# Replacements in an antibody Fv designed against glutaredoxin

Target, glutaredoxin: MAMTKTKELVSSNAVVVFSKTYCPYCTSVKKLLDQLGAKYKVVELDTESDGSEIQTALAEWTGQRTVPNVFIGGKHIGGCDSTTAKHSQGQLVPLLTEAGAV

Starting Fv, numbered sequentially along each chain: VH: EVQLVQSGAEVKKPGSSVKVSCKASGGTFSSLTISWVRQAPGQGLEWMGGIFIMFGLANYAQKFQGRVTITADESTSTAYMELSSLRSEDTAVYYCARLLPDDYVLASWGQGTLVTVSS VL: NFMLTQPHSVSESPGKTVTISCTRSSGNILKSYIYWYQQRPGSAPTTVIYRENERPSGVPDRFSGSIDSSSNSASLTISGLKTEDEADYYCQSYEESRNFTVFGGGTKLTVL

The predicted pose of the binder on its target:
Amino acid sequence: MAMTKTKELVSSNAVVVFSKTYCPYCTSVKKLLDQLGAKYKVVELDTESDGSEIQTALAEWTGQRTVPNVFIGGKHIGGCDSTTAKHSQGQLVPLLTEAGAV
Amino acid sequence: EVQLVQSGAEVKKPGSSVKVSCKASGGTFSSLTISWVRQAPGQGLEWMGGIFIMFGLANYAQKFQGRVTITADESTSTAYMELSSLRSEDTAVYYCARLLPDDYVLASWGQGTLVTVSS
Amino acid sequence: NFMLTQPHSVSESPGKTVTISCTRSSGNILKSYIYWYQQRPGSAPTTVIYRENERPSGVPDRFSGSIDSSSNSASLTISGLKTEDEADYYCQSYEESRNFTVFGGGTKLTVL
Repeated sequence: MAMTKTKELVSSNAVVVFSKTYCPYCTSVKKLLDQLGAKYKVVELDTESDGSEIQTALAEWTGQRTVPNVFIGGKHIGGCDSTTAKHSQGQLVPLLTEAGAV
Repeated sequence: EVQLVQSGAEVKKPGSSVKVSCKASGGTFSSLTISWVRQAPGQGLEWMGGIFIMFGLANYAQKFQGRVTITADESTSTAYMELSSLRSEDTAVYYCARLLPDDYVLASWGQGTLVTVSS
Repeated sequence: NFMLTQPHSVSESPGKTVTISCTRSSGNILKSYIYWYQQRPGSAPTTVIYRENERPSGVPDRFSGSIDSSSNSASLTISGLKTEDEADYYCQSYEESRNFTVFGGGTKLTVL
């Protein structure tokens, strides 16, 4: 049930950020996306009733247990390092554009 | 490969402050996250705080909140940790280390800076 | 916040196997990754186990890590002990909601 919900969140949104409310790295990723004018969905795992199950599903599906956990156009981008590295390499904006988020 | 080189040993009096530097090379400085970890003589590792340099986003262990300030200077590729109101129990080796935010692992460590607080 | 508890010291003879435990005080140990660091006297720590059971490049395969969820603990196992393995070992985890880094108290390994 959590895996199905997780995959539906990813497939039905151009960008999904799985997050926790007091996570500074999650805040950093959101600020980057805001600065780029991207539309994104946030799932705050610490406030969701099934947040722990979703995080377990993400780990099983992607191999990443940590937050932020970022998907663009259904593709797993990674966490804060991976997302900011894509941006520094000039790859993040094209991914957002392809997904229709900008 | 990121390399971290720290400032030299310091001797301080109680009540003063110390500012330890951590110069980074071998990567893009603004993309780094630098943590500060100390180790009192014969004791274990104690996390103090860190900074995600791109956004100037610093966080601190509760024990040090109000006494520690962590900053970075992009023009010199150097991170700093300043500890104020020093006490004798602050005598320790202070390490900077690169934290990888995707994993929360401390991947690269500086050589350490001995700070001795004595009257 | 949670704590990570390690035995203060362990000892074993060369060629034997030692296991160092790391027990999480509250919350499920499976919620986060566990890392292991080796620290030789006078040196900075280095990573010997990544994500509870992976070895970084250059770490001998006699080093291994595992999780026991029933005891809420992680273990570092060193087989075929060598005198060069004599060091302090620290486990480490984190809390994402505040980006806190948490170290275990450290274990001094003596080889003979």

All structures, and all judgments that a replacement strengthens, weakens or maintains binding, are computed rather than measured.

## Heavy-chain F55Q and L99I

Together, these replacements are predicted to impair binding. Heavy-chain Phe55 rests against target Ser28, whereas Gln55 hydrogen-bonds to that serine and to the backbone of target Pro24. Heavy-chain Ile99 keeps little of the leucine's packing against target Tyr25. The pose shifts, and heavy-chain Phe52 and Met54 lose contacts. The new hydrogen bonds apparently do not repay the lost packing, and the starting design remains the running best.

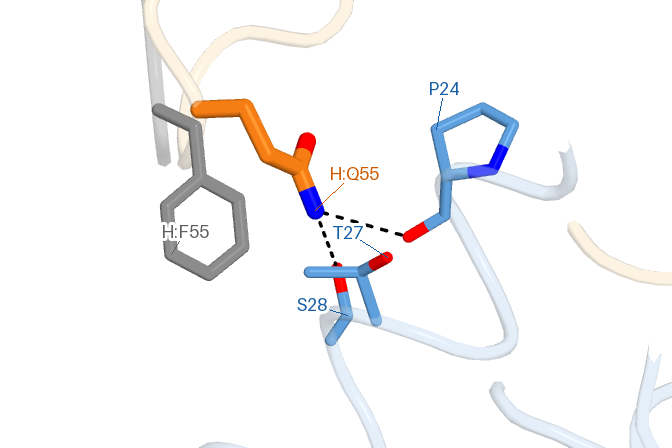
Heavy-chain F55Q, with the old side chain in gray, the new one in orange, and target Pro24, Thr27 and Ser28 in blue. Throughout, dashed lines are the polar contacts of just the one model drawn; only those that persist from model to model count as bonds in the text.

## Light-chain Y33K

This step is predicted to impair binding severely. In CDR-L1, Tyr33 lies against target Arg65 and Thr66 and hydrogen-bonds to the backbones of Gly63 and Arg65. With lysine, the complex cannot be modelled reliably. Losing the ring and bringing a positive charge near the target's arginine may both contribute.

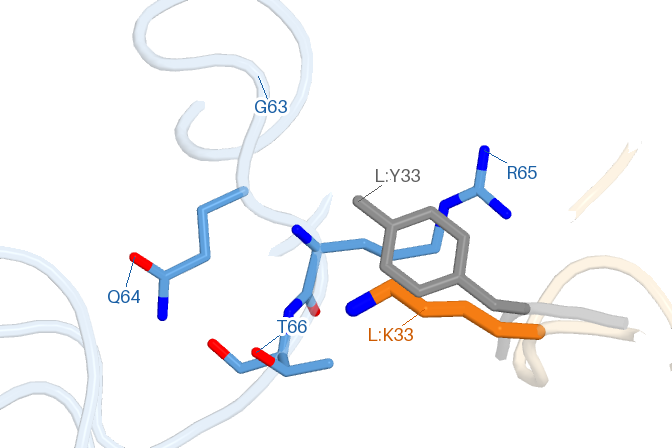
Light-chain Y33K, overlaid on the earlier pose, with target Gly63, Gln64, Arg65 and Thr66.

## Heavy-chain P101F and Y104W

Enlarging both CDR-H3 residues is predicted to impair binding greatly. Heavy-chain Pro101 and Tyr104 both contact target Tyr25, and Tyr104 also meets target Thr66 and hydrogen-bonds to the Val67 backbone. The variant has no dependable pose. Crowding is a plausible cause, though neither replacement can be singled out.

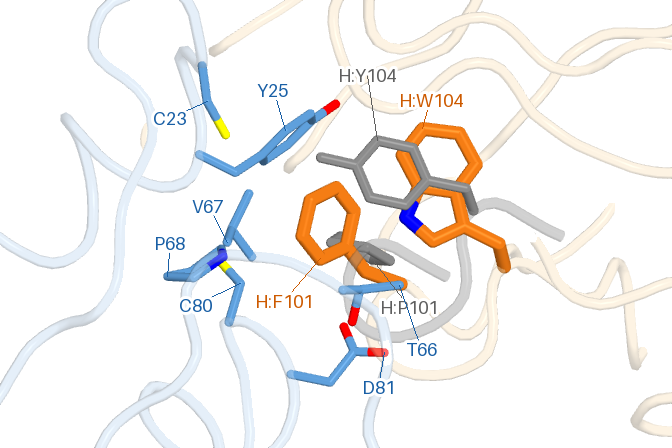
Heavy-chain P101F and Y104W near target Tyr25, Thr66, Val67 and Asp81.

## Light-chain S32G and Y33R

The pair is predicted to impair binding sharply. In the running best, the backbone of light-chain Ser32 hydrogen-bonds to target Arg65, against which light-chain Tyr33 packs. The variant's placement is too uncertain to assign contacts. Both basic replacements of Tyr33 fare badly, consistent with a need for its neutral ring, although glycine may also loosen the loop here.

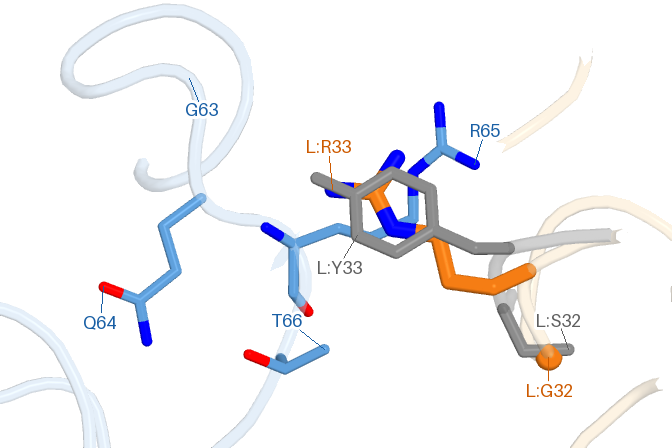
Light-chain S32G and Y33R, overlaid on the earlier pose, beside target Gly63 through Thr66.

## Heavy-chain L99Y and light-chain E96M

This combination is predicted to impair binding severely. Heavy-chain Leu99 contacts target Tyr25, while light-chain Glu96 forms a salt bridge with target Lys20 and hydrogen bonds with Gln55 and the Val67 backbone. Methionine cannot reproduce that polar network, but no reliable pose emerges to show which replacement does the damage.

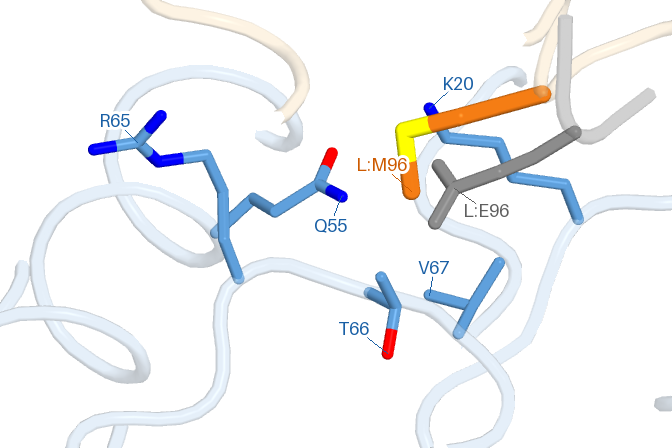
Light-chain E96M, overlaid on the earlier pose, with target Lys20, Gln55 and Val67.

## Heavy-chain L99D and Y104L

These replacements are predicted to impair binding. Heavy-chain Asp99 exchanges packing against target Tyr25 for a hydrogen bond to it. Heavy-chain Leu104 still meets target Thr66 but loses the tyrosine's contact with Tyr25 and its bond to the Val67 backbone. Light-chain Glu96 also loses hold of target Val67, suggesting that the disturbance spreads across the interface.

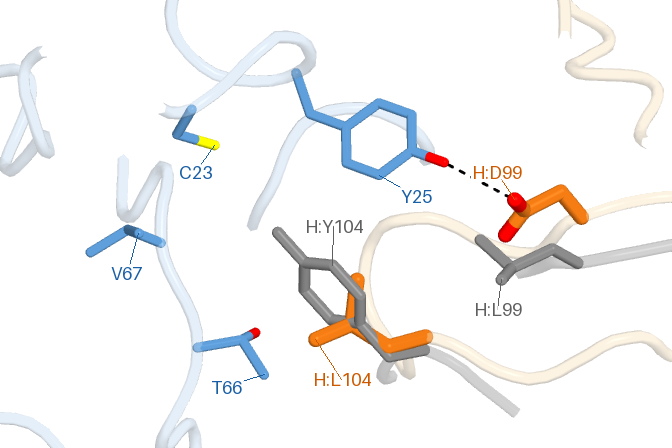
Heavy-chain L99D and Y104L with target Cys23, Tyr25, Thr66 and Val67.

## Heavy-chain L99Y

On its own, L99Y is predicted to impair binding greatly. Unlike leucine, heavy-chain Tyr99 makes no lasting contact with the target. Heavy-chain Thr33 and Pro101 also come away from target Tyr25, and heavy-chain Tyr104 loses its bond to target Val67. The larger ring probably distorts this cluster, which could suffice to explain the earlier result with light-chain E96M.

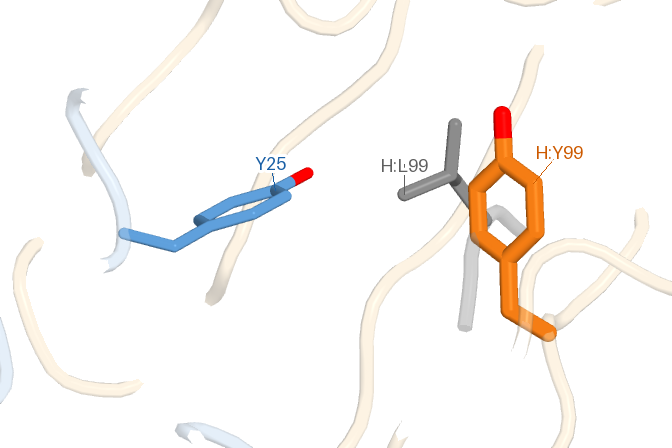
Heavy-chain L99Y beside target Tyr25.

## Light-chain E52D

Binding is predicted to stay about the same. Glu52 in CDR-L2 forms a salt bridge with target Arg65, which the shorter aspartate does not maintain. The bridge therefore seems to contribute little, as is common for ion pairs exposed to water. The running best keeps glutamate.

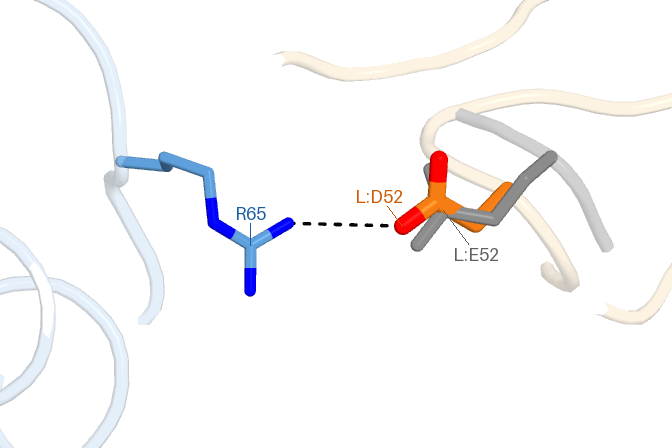
Light-chain E52D beside target Arg65.

## Heavy-chain P101S

This replacement is predicted to improve binding greatly. Pro101 in CDR-H3 simply packs against target Tyr25 and Asp81. Serine keeps the Tyr25 contact and hydrogen-bonds to both the side chain and the backbone of Asp81. It supplies a hydroxyl and a backbone NH, both absent from proline, which likely suit the acidic partner. Heavy-chain Phe55 also gains contact with target Gln35. The variant becomes the running best.

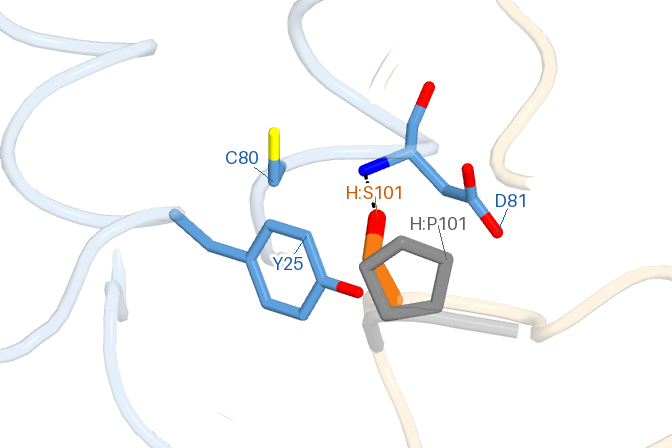
Heavy-chain P101S with target Tyr25, Cys80 and Asp81.

## Light-chain S32N

Asparagine here is predicted to improve binding, and it is carried forward. Light-chain Ser32 hydrogen-bonds through its backbone to target Arg65, whereas Asn32 only grazes that residue. The contacts do not explain the gain.

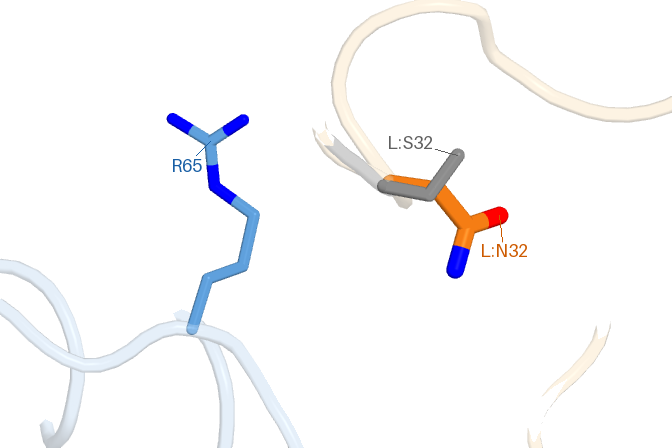
Light-chain S32N next to target Arg65.

## Heavy-chain T33L

This CDR-H1 step is predicted to impair binding. Threonine and leucine both lie against target Tyr25, but heavy-chain Phe55 loses its contact with target Gln35. The larger side chain may nudge the neighboring loop, though the local contacts offer no clear cause. Threonine stays.

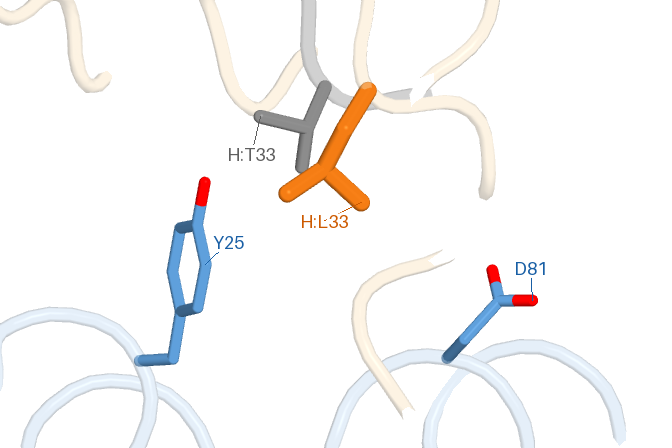
Heavy-chain T33L with target Tyr25 and Asp81.

## Heavy-chain M54N and D102S

The two replacements are predicted to impair binding severely. Heavy-chain Asp102 hydrogen-bonds along the target backbone from Gly79 through Ser82, and to the Ser82 side chain. Within that stretch, serine holds only Asp81. Heavy-chain Asn54 also gives up the methionine's packing against target Thr84. A carboxylate can accept bonds from several backbone NH groups, so its removal is a likely cause, although it is not tested alone.

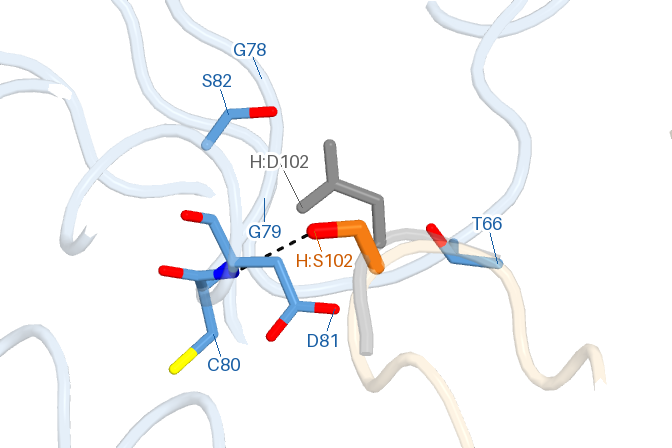
Heavy-chain D102S with target Thr66 and Gly78 through Ser82.

## Heavy-chain S31N and light-chain F100P

Together, these replacements are predicted to improve binding. Heavy-chain Ser31 only brushes the target, whereas the longer Asn31 packs against Thr84 and hydrogen-bonds to Ser88 on a target helix. Light-chain Pro100 meets target Tyr25, where phenylalanine makes no persistent contact. Nearby, heavy-chain Asn59 takes over from light-chain Asn99 against target Pro24. Either replacement could account for the gain, and both enter the running best.

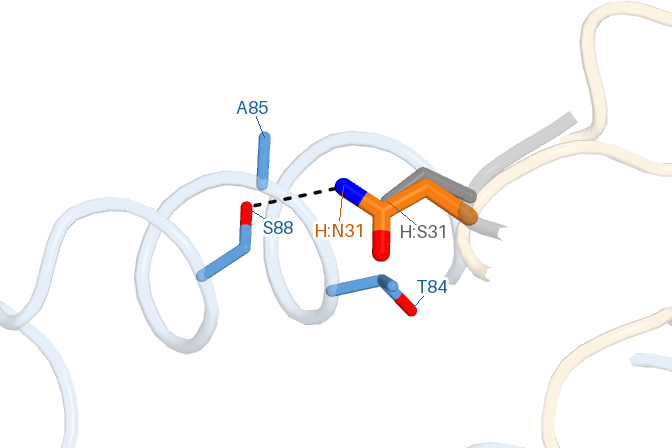
Heavy-chain S31N with target Thr84, Ala85 and Ser88.

## Heavy-chain N31D and F55D

Predicted binding is essentially unchanged. Heavy-chain Asp31 preserves the asparagine's contacts with target Thr84 and Ser88. Heavy-chain Asp55 trades the phenylalanine's packing against target Lys31, Leu32 and Gln35 for a hydrogen bond to Ser28. Both sites appear to tolerate an acid, unless opposing effects cancel. Neither replacement is kept.

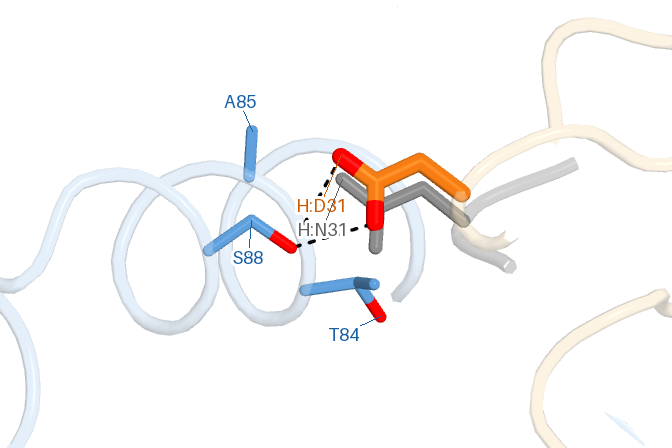
Heavy-chain N31D facing target Thr84, Ala85 and Ser88.

## Heavy-chain S101W

Tryptophan at this position is predicted to impair binding greatly. It packs against target Tyr25, Cys80 and Asp81 and retains the bond from its own backbone to Asp81, but the serine hydroxyl's bonds disappear. Heavy-chain Phe55 also leaves target Leu32 and Gln35. Added bulk seems a poor substitute for a small, well-placed polar group.

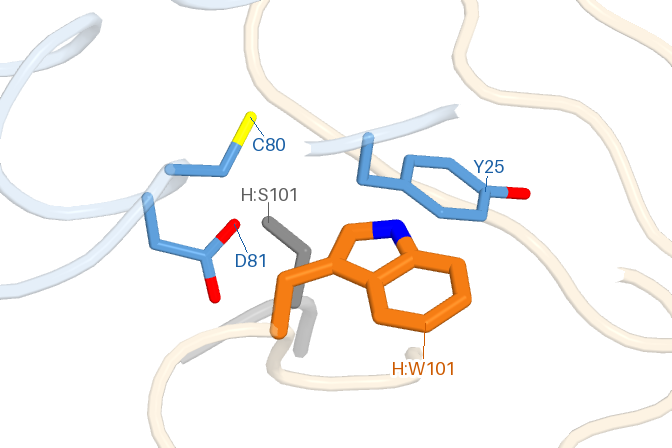
Heavy-chain S101W beside target Tyr25, Cys80 and Asp81.

## Light-chain E52S

This step is predicted to leave binding much as it is. Light-chain Ser52 loses the salt bridge to target Arg65 and makes no stable contact in its place. As with aspartate, the bridge looks dispensable, and now the negative charge does too. The running best is retained.

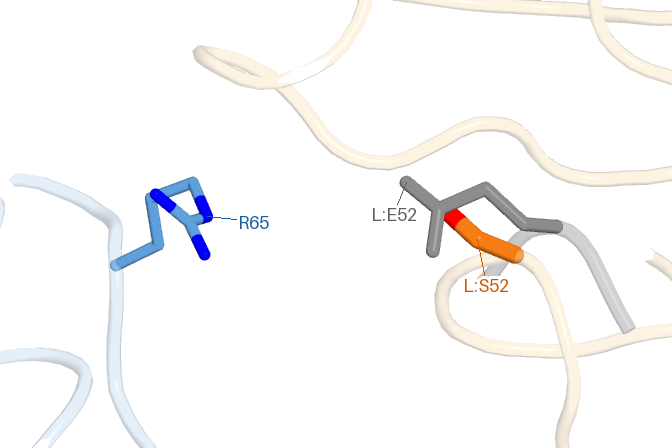
Light-chain E52S near target Arg65.

## Heavy-chain L99D and light-chain R98D

The pair is predicted to preserve binding, and it is not adopted. Heavy-chain Asp99 again hydrogen-bonds to target Tyr25 instead of packing against it. Light-chain Asp98 keeps the arginine's backbone-to-backbone bond with target Tyr22, while its packing moves to Pro24. This suggests that heavy-chain Y104L drives the loss in the earlier pairing with L99D, although the backgrounds differ and R98D could be compensating.

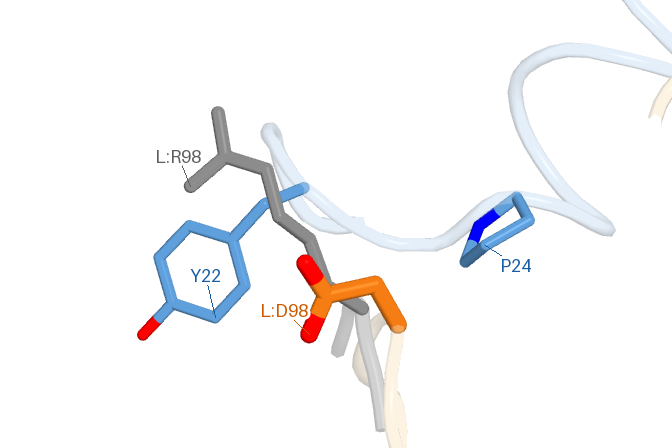
Light-chain R98D with target Tyr22 and Pro24.

## Light-chain E96N and R98I

These CDR-L3 replacements are predicted to impair binding. Shorter and uncharged, light-chain Asn96 loses the glutamate's salt bridge to target Lys20 and its hydrogen bonds to Gln55 and Val67. Light-chain Ile98 no longer engages target Tyr22. The loop appears to lose its grip at both positions, and neither replacement is carried forward.

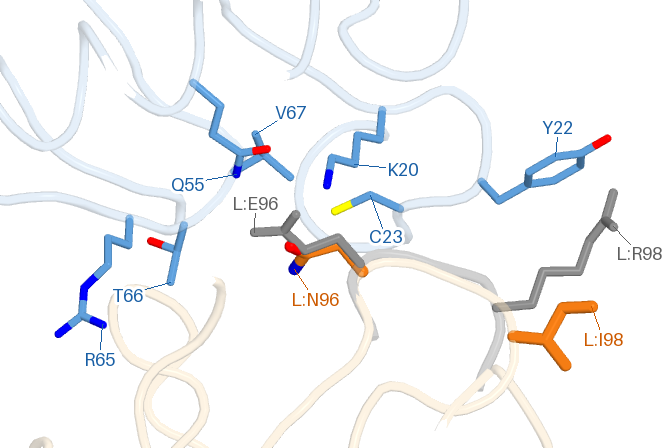
Light-chain E96N and R98I with target Lys20, Tyr22, Gln55 and Val67.

## Heavy-chain S31N and P101S with light-chain S32N and F100P

The best design overall carries these four replacements, which together are predicted to improve binding greatly over the start. Its interface is modelled with confidence.

Final Fv: VH: EVQLVQSGAEVKKPGSSVKVSCKASGGTFSNLTISWVRQAPGQGLEWMGGIFIMFGLANYAQKFQGRVTITADESTSTAYMELSSLRSEDTAVYYCARLLSDDYVLASWGQGTLVTVSS VL: NFMLTQPHSVSESPGKTVTISCTRSSGNILKNYIYWYQQRPGSAPTTVIYRENERPSGVPDRFSGSIDSSSNSASLTISGLKTEDEADYYCQSYEESRNPTVFGGGTKLTVL

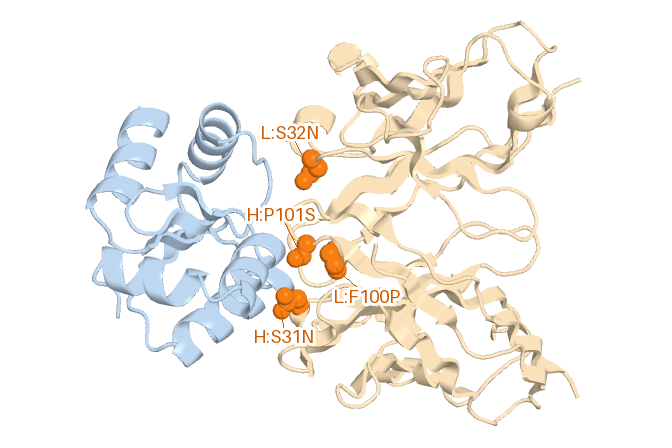
The final complex, with glutaredoxin in pale blue, the Fv in pale orange and side chains that differ from the start as orange spheres.

The predictions favor a CDR-H3 that hydrogen-bonds closely to target Gly79 through Ser82. A small donor, serine, at heavy-chain position 101 gives the clearest gain. Aspartate appears to suit heavy-chain position 102 despite the nearby like charge of target Asp81. Around target Tyr25, the favored heavy-chain residues are Thr33, Tyr104 and a modestly sized side chain at 99, either leucine or possibly aspartate.

On the light chain, the predictions favor the aromatic Tyr33 against target Arg65 and Thr66, and the long, acidic Glu96 reaching target Lys20, although position 96 is changed only in pairs. Light-chain Asn32 helps for unclear reasons, and heavy-chain Asn31 with light-chain Pro100 helps as a combination. Light-chain position 52 tolerates the loss of its salt bridge.

The predictions disfavor large aromatic rings at heavy-chain positions 99 and 101, basic residues at light-chain position 33, and replacements that strip CDR-H3 or CDR-L3 of hydrogen bonds to the target backbone.